# A nanobody against a Trm112 family protein

The starting design is a nanobody that meets its target, a bacterial Trm112 family protein, mainly through its CDR2 and CDR3 loops. All structures and binding outcomes here are computed, and none has been measured.

Target sequence: MGNQAPISEDLLNILRCPVGVHDKTKGDDPGRLRLVNNLWLVCDDSGYKYPIRDGIPVLLPEEGQKWKDVPESELPSVLPPESN

Starting nanobody: QWQLVESGGGLVQAGGSLRLSCTASGFTISNALIGWYRQTAGNEREWVAFISEYGRTAWADSVKGRFTISRDNAKNTVYLQMNSLKPEDTAVYYCAAFDLYSRRAERYWGQGTPVTVSS

The predicted pose of the binder on its target:
Amino acid sequence: MGNQAPISEDLLNILRCPVGVHDKTKGDDPGRLRLVNNLWLVCDDSGYKYPIRDGIPVLLPEEGQKWKDVPESELPSVLPPESN
Amino acid sequence: QWQLVESGGGLVQAGGSLRLSCTASGFTISNALIGWYRQTAGNEREWVAFISEYGRTAWADSVKGRFTISRDNAKNTVYLQMNSLKPEDTAVYYCAAFDLYSRRAERYWGQGTPVTVSS
Repeated sequence: MGNQAPISEDLLNILRCPVGVHDKTKGDDPGRLRLVNNLWLVCDDSGYKYPIRDGIPVLLPEEGQKWKDVPESELPSVLPPESN
Repeated sequence: QWQLVESGGGLVQAGGSLRLSCTASGFTISNALIGWYRQTAGNEREWVAFISEYGRTAWADSVKGRFTISRDNAKNTVYLQMNSLKPEDTAVYYCAAFDLYSRRAERYWGQGTPVTVSS
């Protein structure tokens, strides 16, 4: 059974949250991202959450802030169409 | 408009080295995730290496230890240094840019630069 992840582990390991990466109170390498439900990148250091659209993470701070207060278990399982 | 142009490909004997360049126009290369890919006839494009906007790098297992990736911001260029080349490295090499800071979720490809490694 193969993994059908939207991005590789190699890519995931080098990406950083644009907000969390600057938070020096979280250690030497802040802003790490976790892949959740094959659709979301979650930063535990900032609480920001970012969708992956067509294999490309949307690492906009305003997008991450929009989902900050949404618990990880409540993140949508299907992304809505991108609006203007 | 984001554009990428690869250069530096050519013919080299096994054990040799080549340096590929990927020069960006229409954007600042350090603001994007940049990847190198390669493709042989009849096969899907194979990932080779990434360099992130923060300078973090990753490599495919098949090239680890032999290839390095670097960035020269003054020239708006990313380099792929390929050492200890093998015939299996023969491919057309493409660089790609991924815009991670846009809701458009777009990726951009260069035209490709062919590399032939002879035995």

Numbering is sequential along each chain, with no antibody scheme, and residues are the nanobody's unless marked as the target's.

CDR2, helped by Leu33 and Trp47, covers target Asp10, Leu11, Ile14, Arg16 and Val21. CDR3 lies along the target loop from Arg53 to Leu60 and reaches nearby glutamates. Each variant is made from the reference, the best design so far, and compared with it.

## The CDR3 flanks and CDR2 edge

After changing Arg107 to Pro, does the nanobody bind more or less avidly?

Prediction: Far less avidly, it seems. Arg107 in CDR3 hydrogen-bonds to the backbone of target Asp54 and rests against target Ile56. Proline has no donor for that bond and keeps no steady contact, while Ala105 also loses target Arg53 and Ile56.

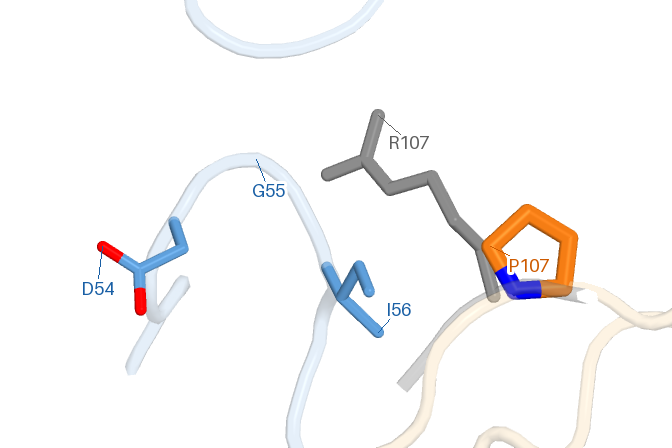
Arg107 to Pro beside target Asp54, Gly55 and Ile56, with the old side chain gray, the new one orange and the target's residues blue. Dashes in these pictures mark polar contacts in a single prediction; a bond that most other predictions lack is treated as absent in the text.

Does the Asp99 to Tyr variant show enhanced affinity over the reference?

Prediction: No, greatly diminished. Asp99 in CDR3 only grazes target Ile56, yet with tyrosine the nanobody cannot be placed reliably. Direct contacts do not explain this; perhaps aspartate supports the loop's shape.

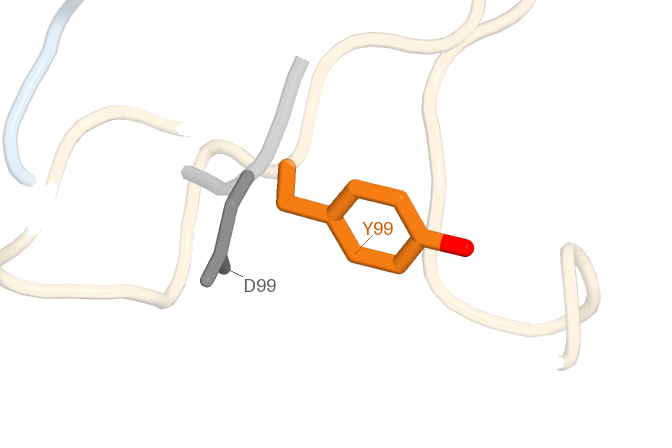
Asp99 to Tyr, with no target residue close enough to draw.

Would ordering Ser52 to Leu give me a better binder?

Prediction: No, a much worse one. Ser52 in CDR2 brushes target Ile14, and the leucine variant finds no dependable binding arrangement. A branched, nonpolar side chain may not fit where the small serine sits.

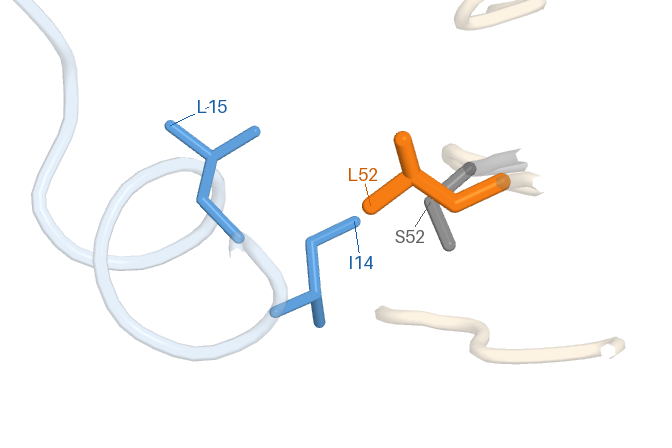
Ser52 to Leu near target Ile14 and Leu15.

## The acidic patch and target Ile14

What does changing Arg103 to Phe do to target engagement?

Prediction: Probably nothing, so the reference stays. Arg103 in CDR3 forms salt bridges with target Glu62, Glu63 and Glu82 and touches target Leu60. Phenylalanine gives up the charge pairing but lies against target Val58, Leu60, Glu63 and Glu82, which may compensate.

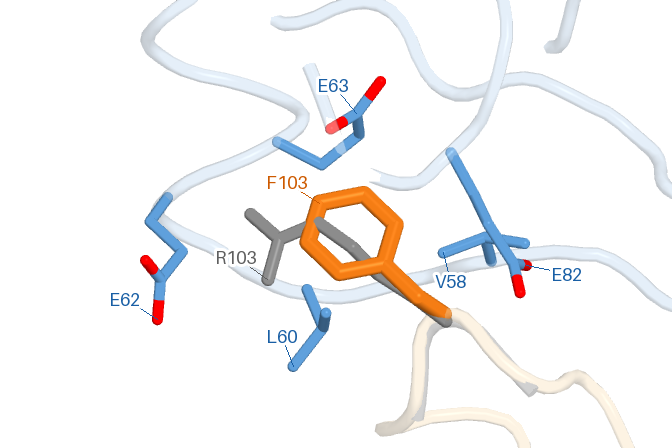
Arg103 to Phe among target Val58, Leu60, Glu62, Glu63 and Glu82.

Does the Thr57 to Met variant bind less well than the reference?

Prediction: No, about as well, and Thr57 stays. Both side chains at this CDR2 position merely skim target Ile14, so methionine's extra length apparently finds nothing to hold.

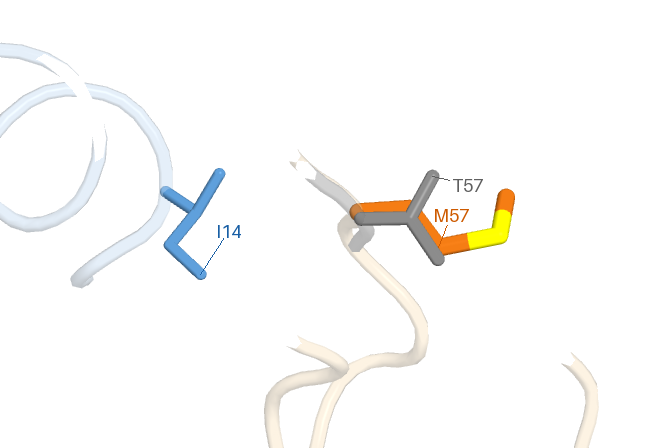
Thr57 to Met near target Ile14.

## CDR3 along the target loop

After changing Leu100 to Pro, is binding more or less avid?

Prediction: Far less avid, it seems. Leu100 nestles against target Leu59, and their backbones share a hydrogen bond. With proline, no trustworthy complex emerges. Its ring removes the amide hydrogen and restricts the backbone, probably spoiling this pairing.

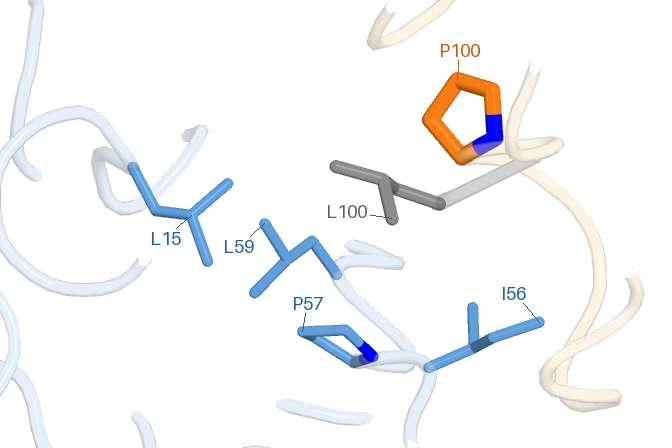
Leu100 to Pro, overlaid on the earlier design's pose, with target Leu15, Ile56, Pro57 and Leu59.

Does changing Glu106 to Phe enhance affinity?

Prediction: No, it diminishes it. Either residue makes only glancing contact with target Ile56, but in the variant Ala105 loses target Arg53. The ring may disturb its neighbor without offering anything in return.

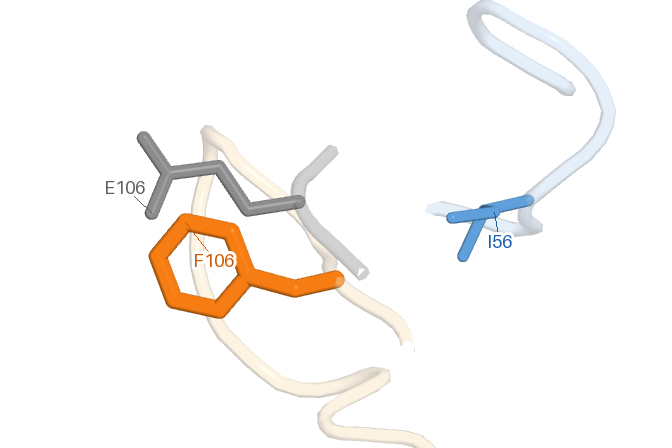
Glu106 to Phe near target Ile56.

Would ordering Tyr101 to His give me a better binder than I have now?

Prediction: Yes, a better binder, and it becomes the reference. Tyrosine leans on target Pro18 and Leu59, whereas histidine hydrogen-bonds to the backbone of target Leu59. The smaller ring, with its polar nitrogens, may reinforce the backbone pairing next door at Leu100.

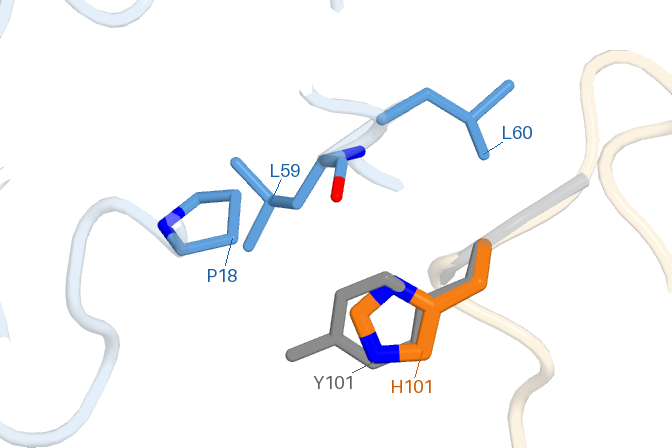
Tyr101 to His beside target Pro18, Leu59 and Leu60.

With His101 in place, how does changing Ser102 to Gly affect engagement?

Prediction: Probably much weaker engagement. Serine lightly touches target Val58 and Leu60, and glycine only the latter. Elsewhere, Ala58 loses target Asp10 and Ile14, and Phe98 loses target Ile56. New contacts, including a salt bridge from Arg104 to target Glu82, do not make up for this. Glycine's flexibility may unsettle the loop.

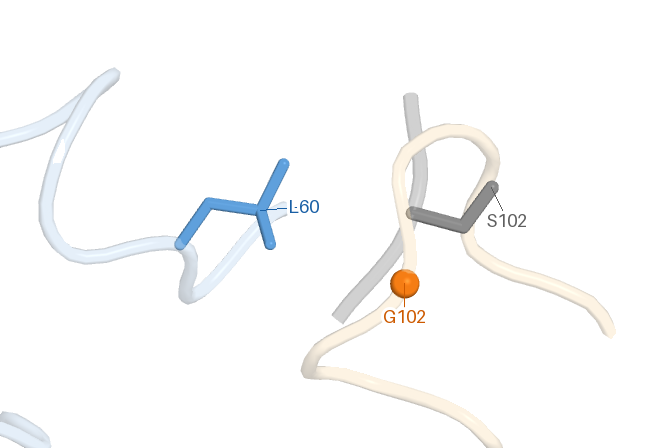
Ser102 to Gly near target Leu60.

Does the Ala105 to Ile variant bind less well than the reference?

Prediction: Yes, far less well. Alanine fits against target Arg53 and Ile56, while isoleucine meets target Ile56 and Val58. Arg107 loses its hydrogen bond to target Asp54, and packing is lost between Arg103 and target Glu82 and between Ala58 and target Ile14. The added bulk seems to displace other contacts.

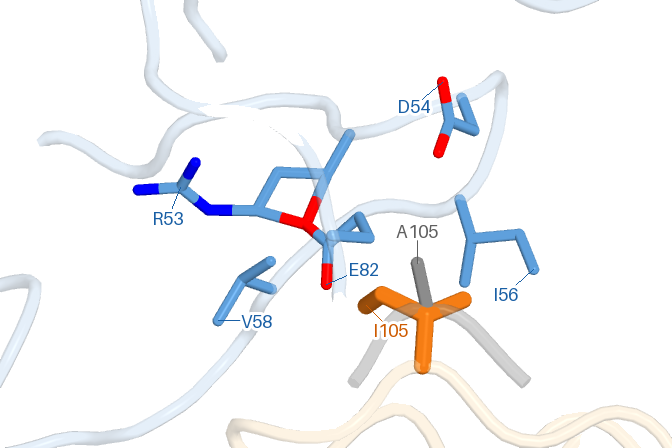
Ala105 to Ile among target Arg53, Asp54, Ile56, Val58 and Glu82.

## CDR2 around target Ile14 and Arg16

After changing Thr57 to Ile, does the nanobody bind more or less avidly?

Prediction: Apparently neither, and the reference stands. Like threonine and methionine, isoleucine scarcely reaches target Ile14, suggesting that this side chain contributes little.

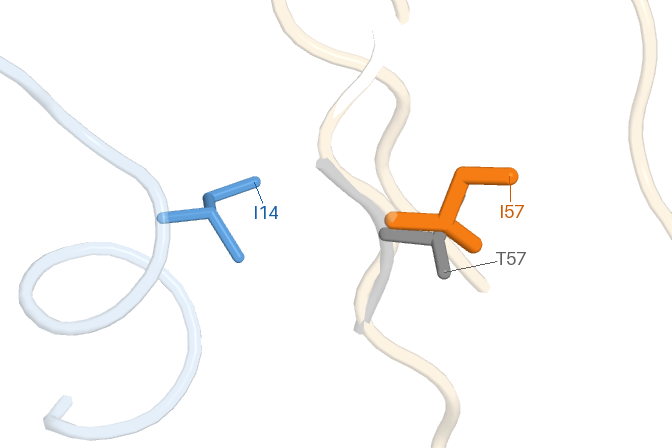
Thr57 to Ile near target Ile14.

Does the Tyr54 to Trp variant show enhanced affinity?

Prediction: No, comparable, so it is not kept. Tyrosine contacts target Arg16 and Val21. Tryptophan contacts target Leu15 and Arg16, and Ser52 gains a hydrogen bond to the backbone of target Ile14. Gains and losses appear to cancel.

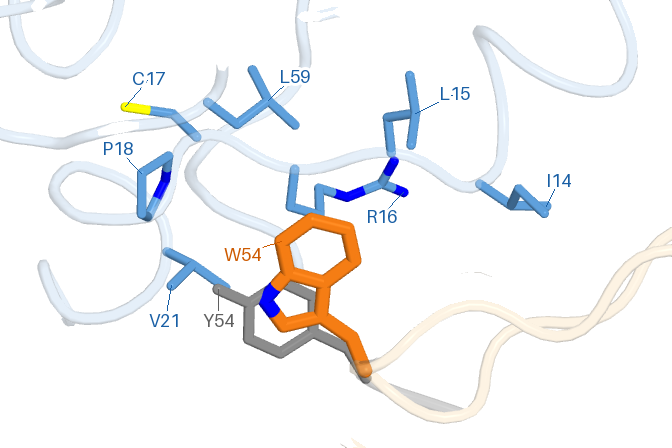
Tyr54 to Trp with target residues including Ile14, Leu15, Arg16 and Val21.

## CDR3 around target Ile56

Would ordering Arg107 to Ile get me a better binder?

Prediction: No, a much worse one. Isoleucine keeps the contact with target Ile56, but its side chain cannot hydrogen-bond to target Asp54. The nanobody shifts, Phe98 leaves target Ile56, and Ala105 leaves target Arg53. Nonpolar contact alone seems insufficient here.

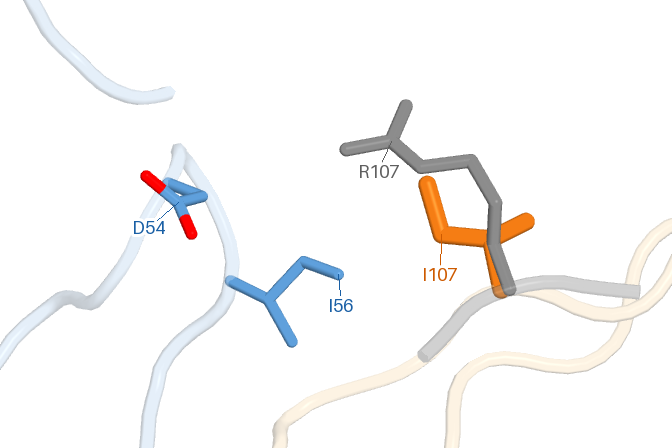
Arg107 to Ile beside target Asp54 and Ile56.

What is the consequence of changing Arg107 to Lys?

Prediction: Probably weaker engagement. Lysine preserves the charge but loses the bond to target Asp54 and hardly meets target Ile56, which Phe98 also loses. With proline and isoleucine, this suggests that arginine's reach and hydrogen-bonding guanidinium group matter beyond its charge.

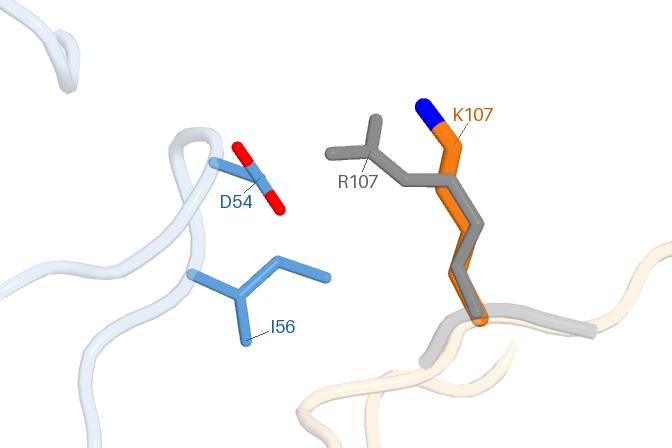
Arg107 to Lys beside target Asp54 and Ile56.

Does the Leu100 to His variant bind less well than the reference?

Prediction: Yes, less well. Histidine retains both the packing and the backbone bond with target Leu59 and adds target Leu15 and Pro57, while Phe50 gains target Asp10. However, Ala58 loses target Asp10 and Ile14, and Phe98 loses target Ile56. A polar ring may suit these nonpolar surroundings less than leucine does.

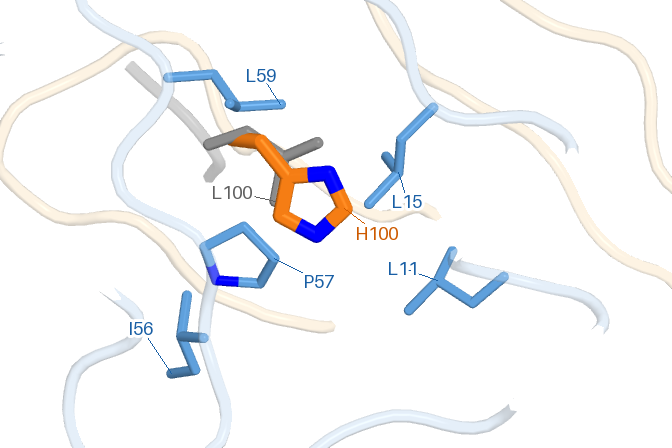
Leu100 to His among target Leu11, Leu15, Ile56, Pro57 and Leu59.

## CDR2 near target Val21

After changing Tyr54 to Leu, is binding more or less avid?

Prediction: More avid, it seems, and this variant becomes the reference. Leucine drops tyrosine's contact with target Arg16 but keeps target Val21, a natural aliphatic partner. Leu100 gains target Pro57 and His101 gains target Leu60, although Phe50 loses target Ile14 and Ala105 loses target Ile56. Since tryptophan brings no benefit, a smaller side chain may be what lets CDR3 settle more favorably.

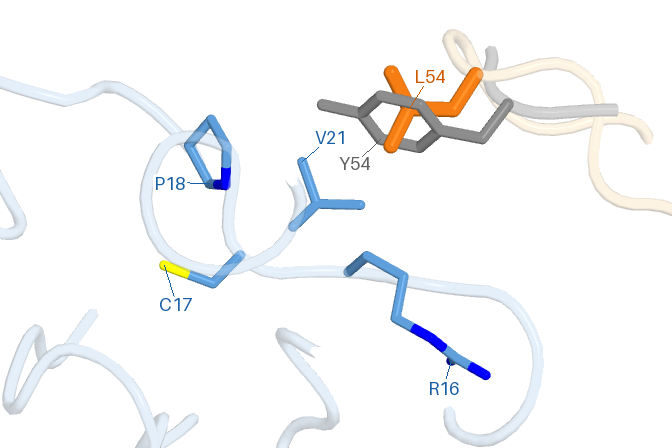
Tyr54 to Leu beside target Arg16, Cys17, Pro18 and Val21.

## The whole interface

The best design carries Tyr101 to His and Tyr54 to Leu, and is predicted to bind far better than the start, with a confidently modelled interface.

Final nanobody: QWQLVESGGGLVQAGGSLRLSCTASGFTISNALIGWYRQTAGNEREWVAFISELGRTAWADSVKGRFTISRDNAKNTVYLQMNSLKPEDTAVYYCAAFDLHSRRAERYWGQGTPVTVSS

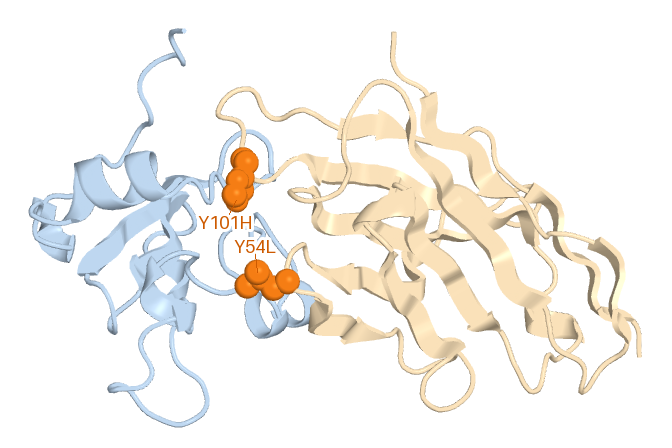
The final complex, with the target pale blue, the nanobody pale orange and the changed side chains, Leu54 and His101, as orange spheres.

The predictions favor a CDR3 that hydrogen-bonds to the target's backbone: nonpolar Leu100 and polar His101 at target Leu59, and Arg107 at target Asp54, where the final design also has a salt bridge. Aromatic Phe98 covers target Ile56. Arg103 pairs with the acidic patch, though phenylalanine does about as well.

Across the other patch, the models favor aliphatic Leu54 against target Val21 and tolerate methionine or isoleucine at position 57. Leu33, Trp47, Phe50 and Ala58 cover the target helix from Asp10 to Ile14, and Arg56 pairs with target Asp29, but these nanobody positions are untested.

The predictions argue against replacing Arg107, putting proline or histidine at 100, or glycine at 102. They also disfavor the bulky replacements tried for Ala105, Ser52, Asp99 and Glu106, even though the last three hardly touch the target.